# Computed Variants of a 75-Residue Minibinder to the Molybdenum-Pterin-Binding Protein MopB

The surface covered by the binder is a mostly polar patch with an aromatic corner. On one side runs a flexible, glycine-rich loop; next to it, a short stretch of serines and lysines leads into a helix. A second helix supplies a tyrosine, an arginine and a tryptophan, and a strand adds one more lysine. The target is MopB, a molybdenum-pterin-binding protein from Bacteroidota, and the sequence modelled may be a single domain of it.

Target sequence: MTKRQKYRIDCRIWIVGENGTFLGAGRVKLMQEIGKWGSISKAAKKLGMSYRKAWESVEAINMEAEKPLVVKTSGGKGGGGAILTLEGKKAIKNYLRIVKNTEVYITKQLQTF

Starting binder sequence: QLPADIFSEAFTPGEEDYILDHIFSGASLEEIQAEVAELKESATPAQRAVLERFERKYLSSEESLRRFFELEAQQ

Predicted structure:
Amino acid sequence: MTKRQKYRIDCRIWIVGENGTFLGAGRVKLMQEIGKWGSISKAAKKLGMSYRKAWESVEAINMEAEKPLVVKTSGGKGGGGAILTLEGKKAIKNYLRIVKNTEVYITKQLQTF
Amino acid sequence: QLPADIFSEAFTPGEEDYILDHIFSGASLEEIQAEVAELKESATPAQRAVLERFERKYLSSEESLRRFFELEAQQ
């Protein structure tokens, strides 16, 4: 069965923790850019967001997680950066799998519409 | 242009992260002034110029530091 031409479903998925949003499309995209560039400031620039928003998002993500998903690295005096932990890489994969499987399921439901 | 972007003129992304994490992790005006003073001790001329511009623009008073954070909150 090929794609439907008349209708499509657009959905937004975010995972909620005890204190608020844990992960959504925007936060996962931020984590992907952090993993790519090794830097919160550079990731923020690539996404067109302020450093403040990126920094606060990383803090909120780590607060909801059992273990940190993003950690700041030490490069010596005046150095730094950020990396994804193993848990962070896993969280990205899990979020994307949830989105993909949800989109497949709801698209199939649209075919009987 | 956002105020924090000034550091990219002379600092690597890792160095920017170090400076900005210090600023955003709850440091007082006095603590930020002290950290900037320490950074200037080992700075290249270009890095020193950026740090001095940041000081003049955002670290001259509590009001100027609040303005930094207000402008950064727009994204």

All structures and outcomes here are computed, not measured: each reported effect rests on how a structure prediction model scored the interface. Whether any of these designs binds in reality is unknown.

In the starting model, most contacts came from binder helix 2. Its Asp17 hydrogen-bonded around target Ser39, Ile40 and Ser41, Glu16 paired with target Lys45, and Asp21 paired with target Lys72. Leu20 and Phe24 lay against the target's aromatic corner at Tyr51 and Trp55. Binder helix 5 added contacts near target Arg52. Each variant below was built on the current lead, which at the outset was the starting design, and replaced it only if it was predicted to be better.

Variant 1 carried the mutation Glu15→Gln. Glu15 sits in binder helix 2, facing the target's glycine loop, where it made only slight contact with Gly78, Gly79 and Gly80. The predicted affinity conferred by Glu15→Gln exceeded that of the current lead, and the mutation was carried forward. Gln15 made the same light contacts, while the backbone of neighbouring binder Pro13 gained a hydrogen bond to target Ser39. A likely reason is that a neutral amide suits this loop better than a negative charge with no partner there.

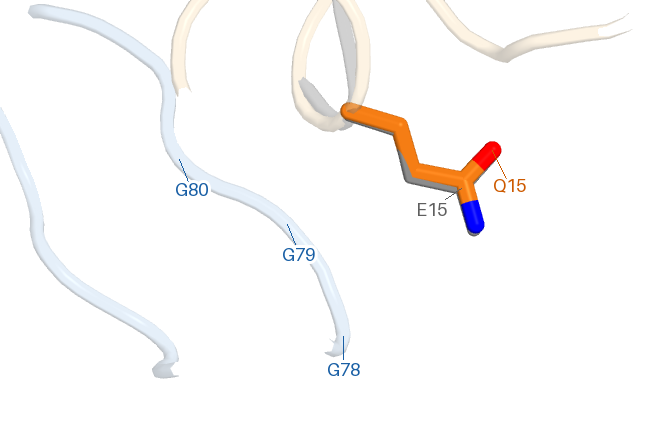
Close-up of Glu15→Gln beside target Gly78, Gly79 and Gly80, with the old side chain in gray, the new one in orange and the target's residues in blue. Dashes in these pictures mark polar contacts in a single prediction; the text counts only contacts that most of the models share.

Variant 2 carried the mutation Phe24→Trp. Phe24, further along helix 2, packed against target Tyr51, Arg52 and Trp55. The grip of the variant on the target was predicted neither to tighten nor to loosen, so the current lead stayed in place. Trp24 rested on the same three residues. Elsewhere, the backbone of binder Glu72 gained a hydrogen bond to target Arg52, while binder Tyr18 lost its contact with Gly79 and binder Ala73 its contact with Arg52. Both side chains are large and aromatic, which probably explains why they were interchangeable.

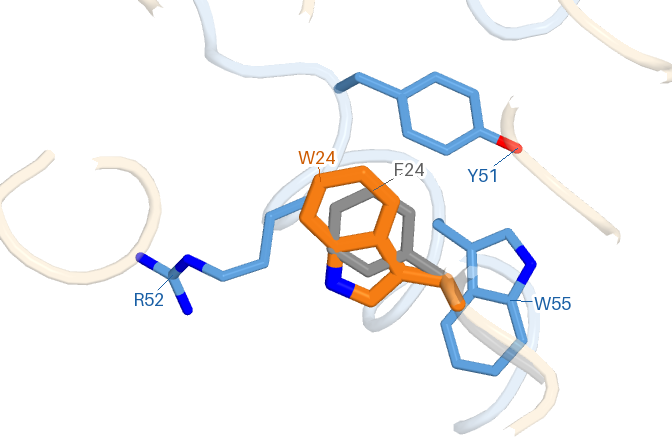
Close-up of Phe24→Trp with target Tyr51, Arg52 and Trp55.

Variant 3 combined Asp21→Leu in helix 2 with Ala73→Tyr in helix 5. Asp21 formed a salt bridge with target Lys72 and hydrogen bonds to Tyr51, through its backbone, and to Trp55. Ala73 packed on target Arg52. The interface with the target after the two mutations was plausibly much less stable, and the current lead was kept. The model reached no trustworthy placement for the new side chains, so their contacts cannot be described. Leucine cannot replace the charge that paired with Lys72, a probable handicap, but the pair does not show how much each mutation contributed.

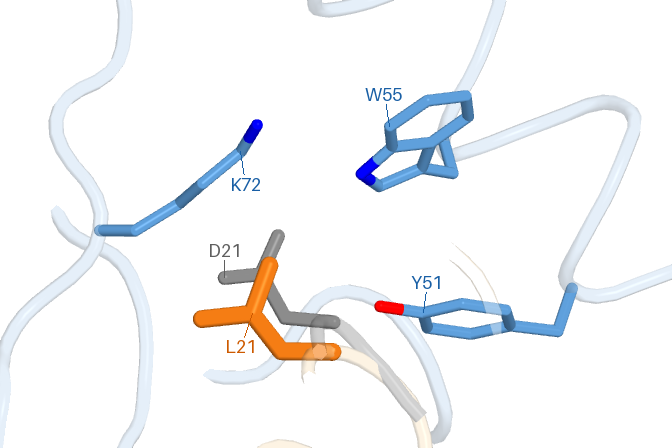
Close-up of Asp21→Leu with target Tyr51, Trp55 and Lys72.

Variant 4 carried the mutation Leu20→Trp. Leu20 lies in the middle of helix 2 and packed on target Tyr51. The predicted binding outlook for Leu20→Trp was strongly negative, and the current lead was retained. No reliable position emerged for Trp20, so there are no new contacts to compare. Its much greater bulk probably did not fit the space that leucine had filled.

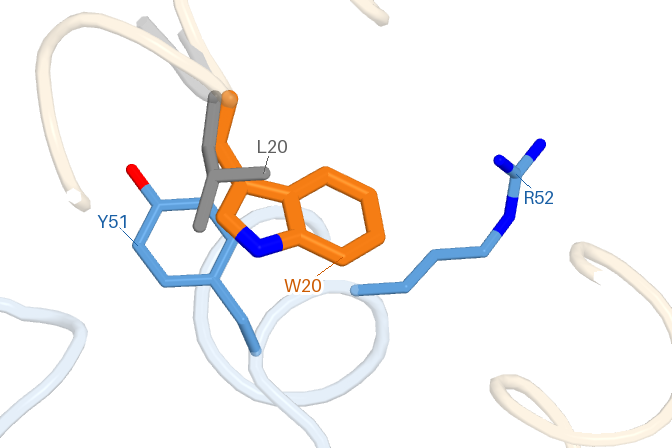
Close-up of Leu20→Trp with target Tyr51 and Arg52.

Variant 5 returned to the glycine loop with Gln15→Leu. In the current lead, Gln15 grazed target Gly78, Gly79 and Gly80. The predicted affinity conferred by Gln15→Leu trailed that of the current lead, which therefore stood. Leu15 packed more firmly on Gly79, yet hydrogen bonds nearby were lost: those from the Pro13 backbone to target Ser39 and Ser41, and that from Glu16 to Ser41. The likely lesson is that a greasy side chain gains little on this polar stretch, even when it makes closer contact.

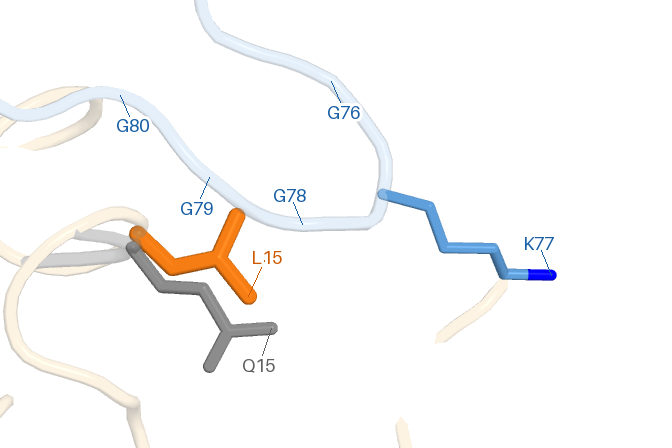
Close-up of Gln15→Leu with target Gly76, Lys77, Gly78, Gly79 and Gly80.

Variant 6 combined Leu20→Pro with Ser25→Thr, both in helix 2. Leu20 packed on target Tyr51, and Ser25 made only marginal contact with target Trp55. The grip of this double variant on the target was predicted to loosen greatly, and the current lead remained. The modelled pose was too uncertain to yield contacts for either new residue. Proline tends to disrupt a helix when placed within it, so Leu20→Pro is the more suspect change, though the two were not tested apart.

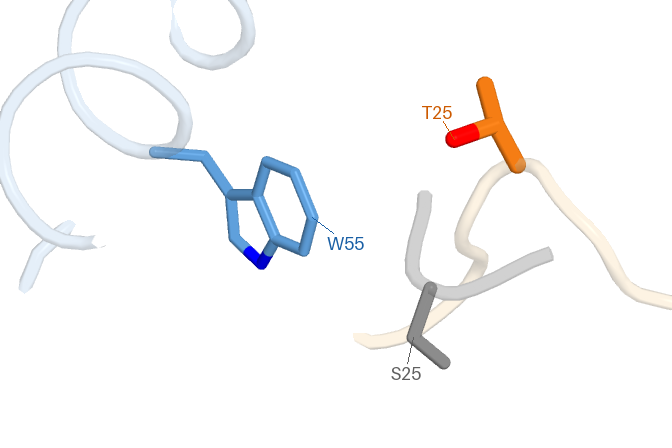
Close-up of Ser25→Thr near target Trp55, with the variant laid onto the earlier design's pose.

Variant 7 carried the mutation Gln15→Asn, which keeps the amide but shortens the side chain. Gln15 still had its light contacts with target Gly78, Gly79 and Gly80. The interface with the target after Gln15→Asn was plausibly less stable, so the mutation was not kept. Asn15 reached only Gly78 and Gly79. Two nearby hydrogen bonds also went, from the Pro13 backbone to target Ser39 and between the backbones of binder Gly14 and target Gly80. The shorter reach is a plausible cause.

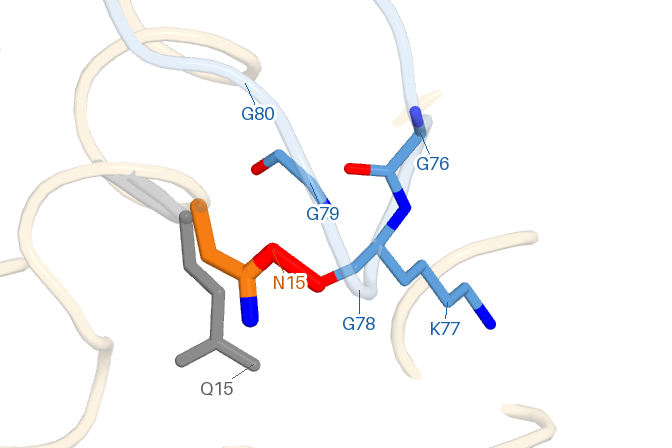
Close-up of Gln15→Asn with target Gly76, Lys77, Gly78, Gly79 and Gly80.

Variant 8 carried the mutation Tyr18→His. Tyr18, one helical turn on from position 14, packed on target Gly76, Lys77 and Gly79. The predicted binding outlook for Tyr18→His was positive, and the variant became the current lead. His18 kept only the contact with Gly79. The Pro13 backbone hydrogen bond to target Ser39 and the packing of Ala73 on target Arg52 also disappeared. The model thus favoured a design with fewer listed contacts, and those contacts do not explain why.

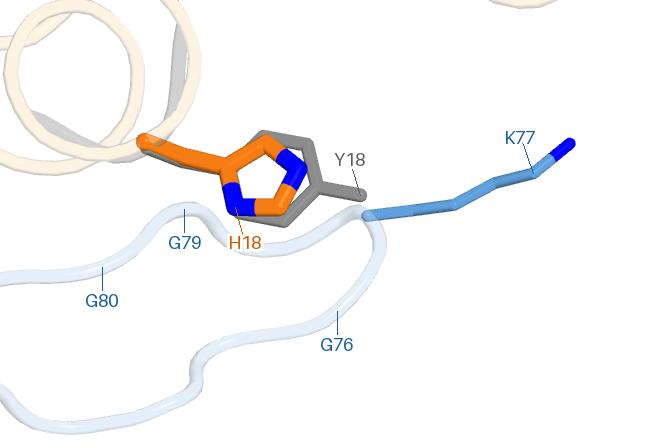
Close-up of Tyr18→His with target Gly76, Lys77, Gly79 and Gly80.

Variant 9 carried the mutation Ser25→Met. Ser25, near the end of helix 2, lightly touched target Trp55. The predicted affinity conferred by Ser25→Met trailed far behind that of the current lead, which was kept. Met25 had the same faint contact with Trp55, and binder Ala73 regained its packing on target Arg52. Nothing in these contacts accounts for so large a drop; the added size of methionine may be poorly tolerated here.

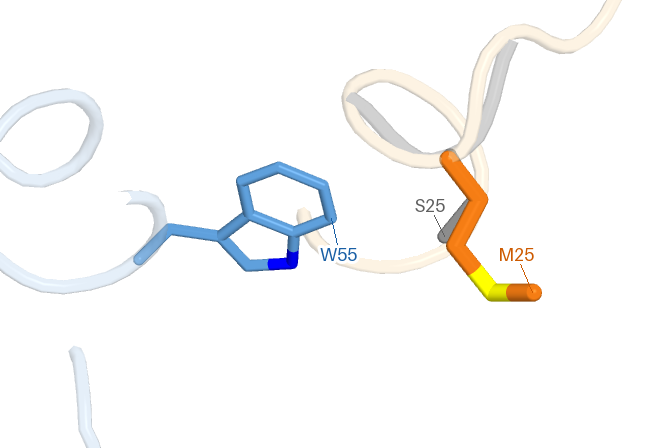
Close-up of Ser25→Met with target Trp55.

Variant 10 carried the mutation Glu72→Asp in helix 5. In the current lead, the backbone of Glu72 hydrogen-bonded to target Arg52. The grip of the Glu72→Asp variant on the target was predicted to loosen, and the mutation was dropped. Asp72 lost that hydrogen bond and only brushed Ser50 and Arg52. Since the negative charge was unchanged, the shorter side chain is the likelier source of the loss.

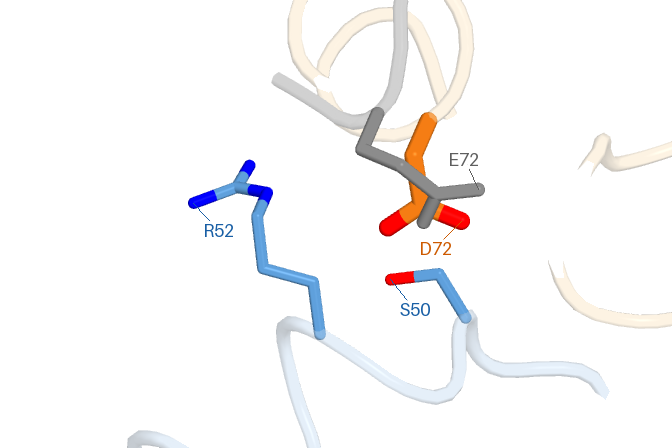
Close-up of Glu72→Asp with target Ser50 and Arg52.

Variant 11 combined Ser42→Tyr in helix 3 with Glu72→Met in helix 5. Ser42 had a slight contact with target Lys77, while the backbone of Glu72 hydrogen-bonded to target Arg52. The interface with the target after both mutations was plausibly far less stable, leaving the current lead unchanged. Neither new side chain was placed with confidence. Methionine removes a negative charge close to positively charged Arg52, which may have hurt, but the effect of Ser42→Tyr cannot be separated from it.

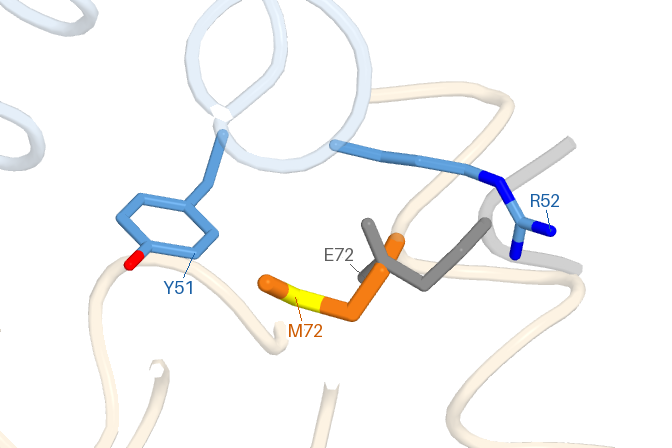
Close-up of Glu72→Met with target Tyr51 and Arg52.

Variant 12 carried the mutation Glu16→Lys. Glu16, in helix 2, formed a salt bridge with target Lys45, hydrogen-bonded to target Ser41 and packed on it. The predicted binding outlook for Glu16→Lys was strongly negative, and the current lead was retained. Lys16 still packed on Ser41, but the salt bridge and the hydrogen bond were gone, even as Ala73 regained contact with target Arg52. The likely reason is charge: an attraction to Lys45 became a repulsion.

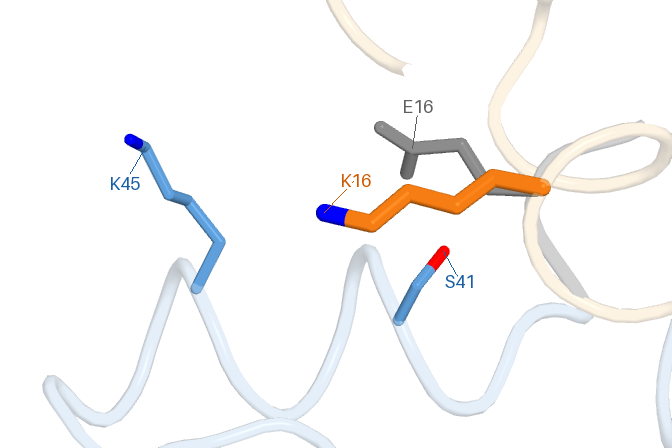
Close-up of Glu16→Lys with target Ser41 and Lys45.

Variant 13 combined Leu2→His, in the loop near the binder's start, with Leu20→Phe in helix 2. Leu2 packed on target Ser50, and Leu20 on target Tyr51. The predicted affinity conferred by the two mutations trailed far behind that of the current lead, and neither was kept. Both new residues touched the same partners as before. However, binder Asp17 lost its hydrogen bond to target Ser41, and the backbone of Asp21 lost its bond to Tyr51. The larger ring at position 20 may have disturbed its neighbours, though the share of Leu2→His is unknown.

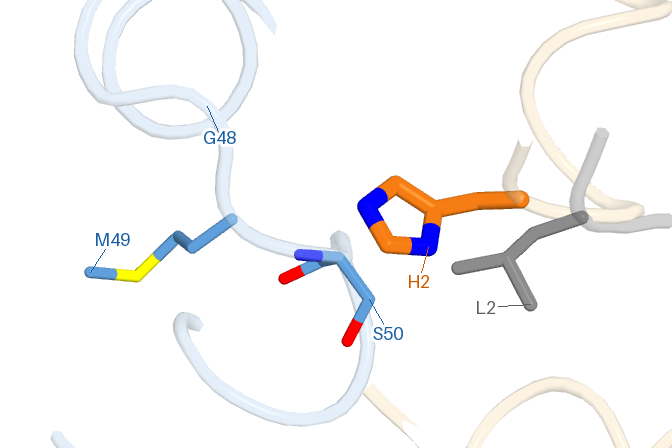
Close-up of Leu2→His with target Gly48, Met49 and Ser50.

Variant 14 combined Leu2→Ile with Asp17→Trp. Leu2 packed on target Ser50. Asp17, in helix 2, hydrogen-bonded to target Ser39 and Ser41 and to the backbone of Ile40 and Ser41, and packed on Ser39, Ile40 and Gly81. The grip of this variant on the target was predicted to loosen greatly, so the current lead held. No dependable pose was obtained. Tryptophan cannot reproduce the several hydrogen bonds of an aspartate, a probable major cost, although Leu2→Ile was present too.

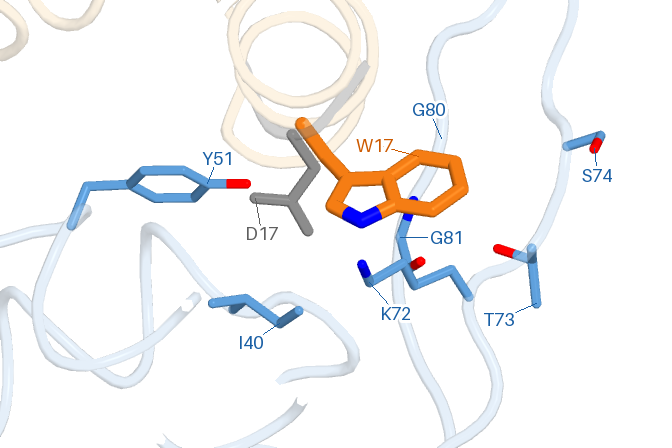
Close-up of Asp17→Trp near target Ile40, Tyr51, Lys72, Thr73, Ser74, Gly80 and Gly81, with the variant laid onto the earlier design's pose.

Variant 15 combined Gly14→Asn in helix 2 with Leu39→Met in helix 3. Gly14 shared a backbone-to-backbone hydrogen bond with target Gly80, whereas Leu39 had no lasting contact with the target. The interface with the target after the two mutations was plausibly more stable, and both were carried forward. Asn14 kept the original bond, and its side chain added a hydrogen bond to the backbone of Gly80 and packed on that residue. Binder Asp17 also came to pack on Gly80. Met39 still touched nothing on the target. The new polar contact at position 14 is a reasonable explanation, but the mutations were never separated.

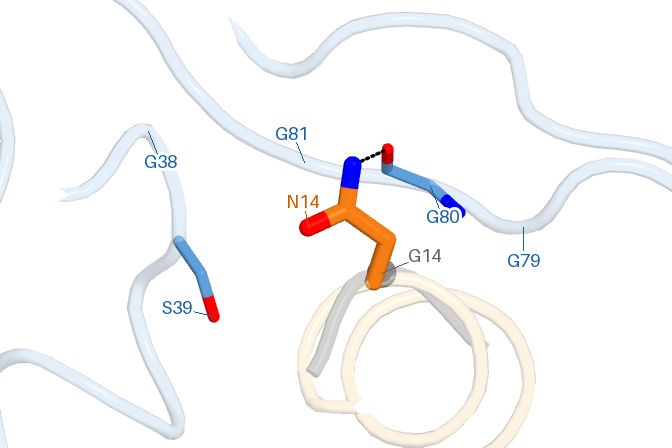
Close-up of Gly14→Asn with target Gly38, Ser39, Gly79, Gly80 and Gly81.

Variant 16 carried the mutation His18→Arg. His18 packed on target Gly79. The predicted binding outlook for His18→Arg was neutral, and the current lead was left as it was. Arg18 packed on the same glycine, with no other change in contacts. Both side chains are polar and able to rest against Gly79, which may be all this position requires.

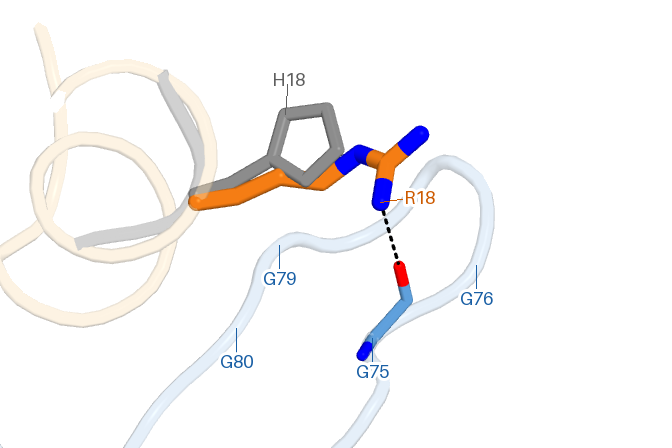
Close-up of His18→Arg with target Gly75, Gly76, Gly79 and Gly80.

Variant 17 combined Pro13→Leu, at the start of helix 2, with Leu20→Gln. Pro13 packed on target Lys42, and Leu20 on target Tyr51. The predicted affinity conferred by the two mutations trailed far behind that of the current lead, which was not replaced. The model gave no firm position for either side chain. Glutamine puts a polar group where a nonpolar one had met an aromatic ring, a likely penalty, but Pro13→Leu may have contributed as well.

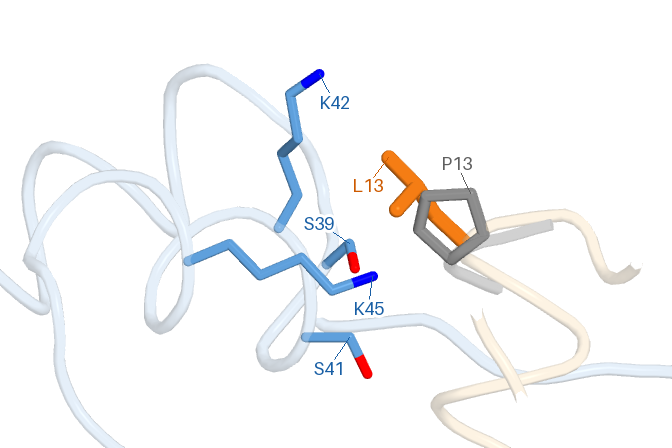
Close-up of Pro13→Leu with target Ser39, Ser41, Lys42 and Lys45.

The best design overall was therefore the lead established by variant 15. It differs from the starting binder by Gly14→Asn, Glu15→Gln, Tyr18→His and Leu39→Met, and its predicted binding is far better than that of the start.

Final binder sequence: QLPADIFSEAFTPNQEDHILDHIFSGASLEEIQAEVAEMKESATPAQRAVLERFERKYLSSEESLRRFFELEAQQ

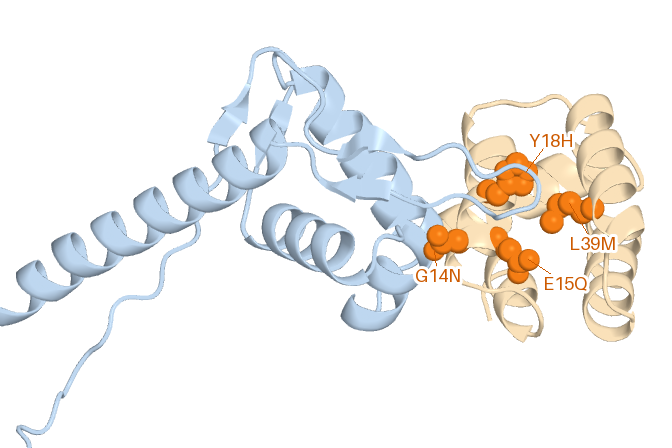
The whole final complex, with the target in pale blue, the binder in pale orange and the side chains that differ from the start shown as orange spheres.

For this target, the predictions favor a binder helix that is polar and acidic along one stretch and nonpolar where it meets the aromatic corner. Glu16 should stay negative opposite target Lys45, since reversing its charge was costly on its own. Asp17 and Asp21, with their bonds to the Ser39–Ser41 segment and to Lys72, also appear worth keeping, although each was replaced only alongside another mutation. Leucine is the safest choice at position 20 against Tyr51: tryptophan failed there alone, and proline, phenylalanine and glutamine failed in combinations. Position 24 accepts either phenylalanine or tryptophan.

Facing the glycine loop, position 15 favors a neutral amide with the length of glutamine; glutamate, leucine and asparagine were all predicted to be poorer. Asparagine at position 14 looks helpful, with the caveat that Leu39→Met came with it. At position 18, histidine was preferred to tyrosine, and arginine did equally well. In helix 5, glutamate at position 72 was better than the shorter aspartate. What the predictions advise against is positive charge facing Lys45, extra bulk at positions 20 and 25, and greasy side chains beside the glycine loop. Changes at positions 2, 13, 42 and 73 were tested only in pairs, so their separate effects remain open.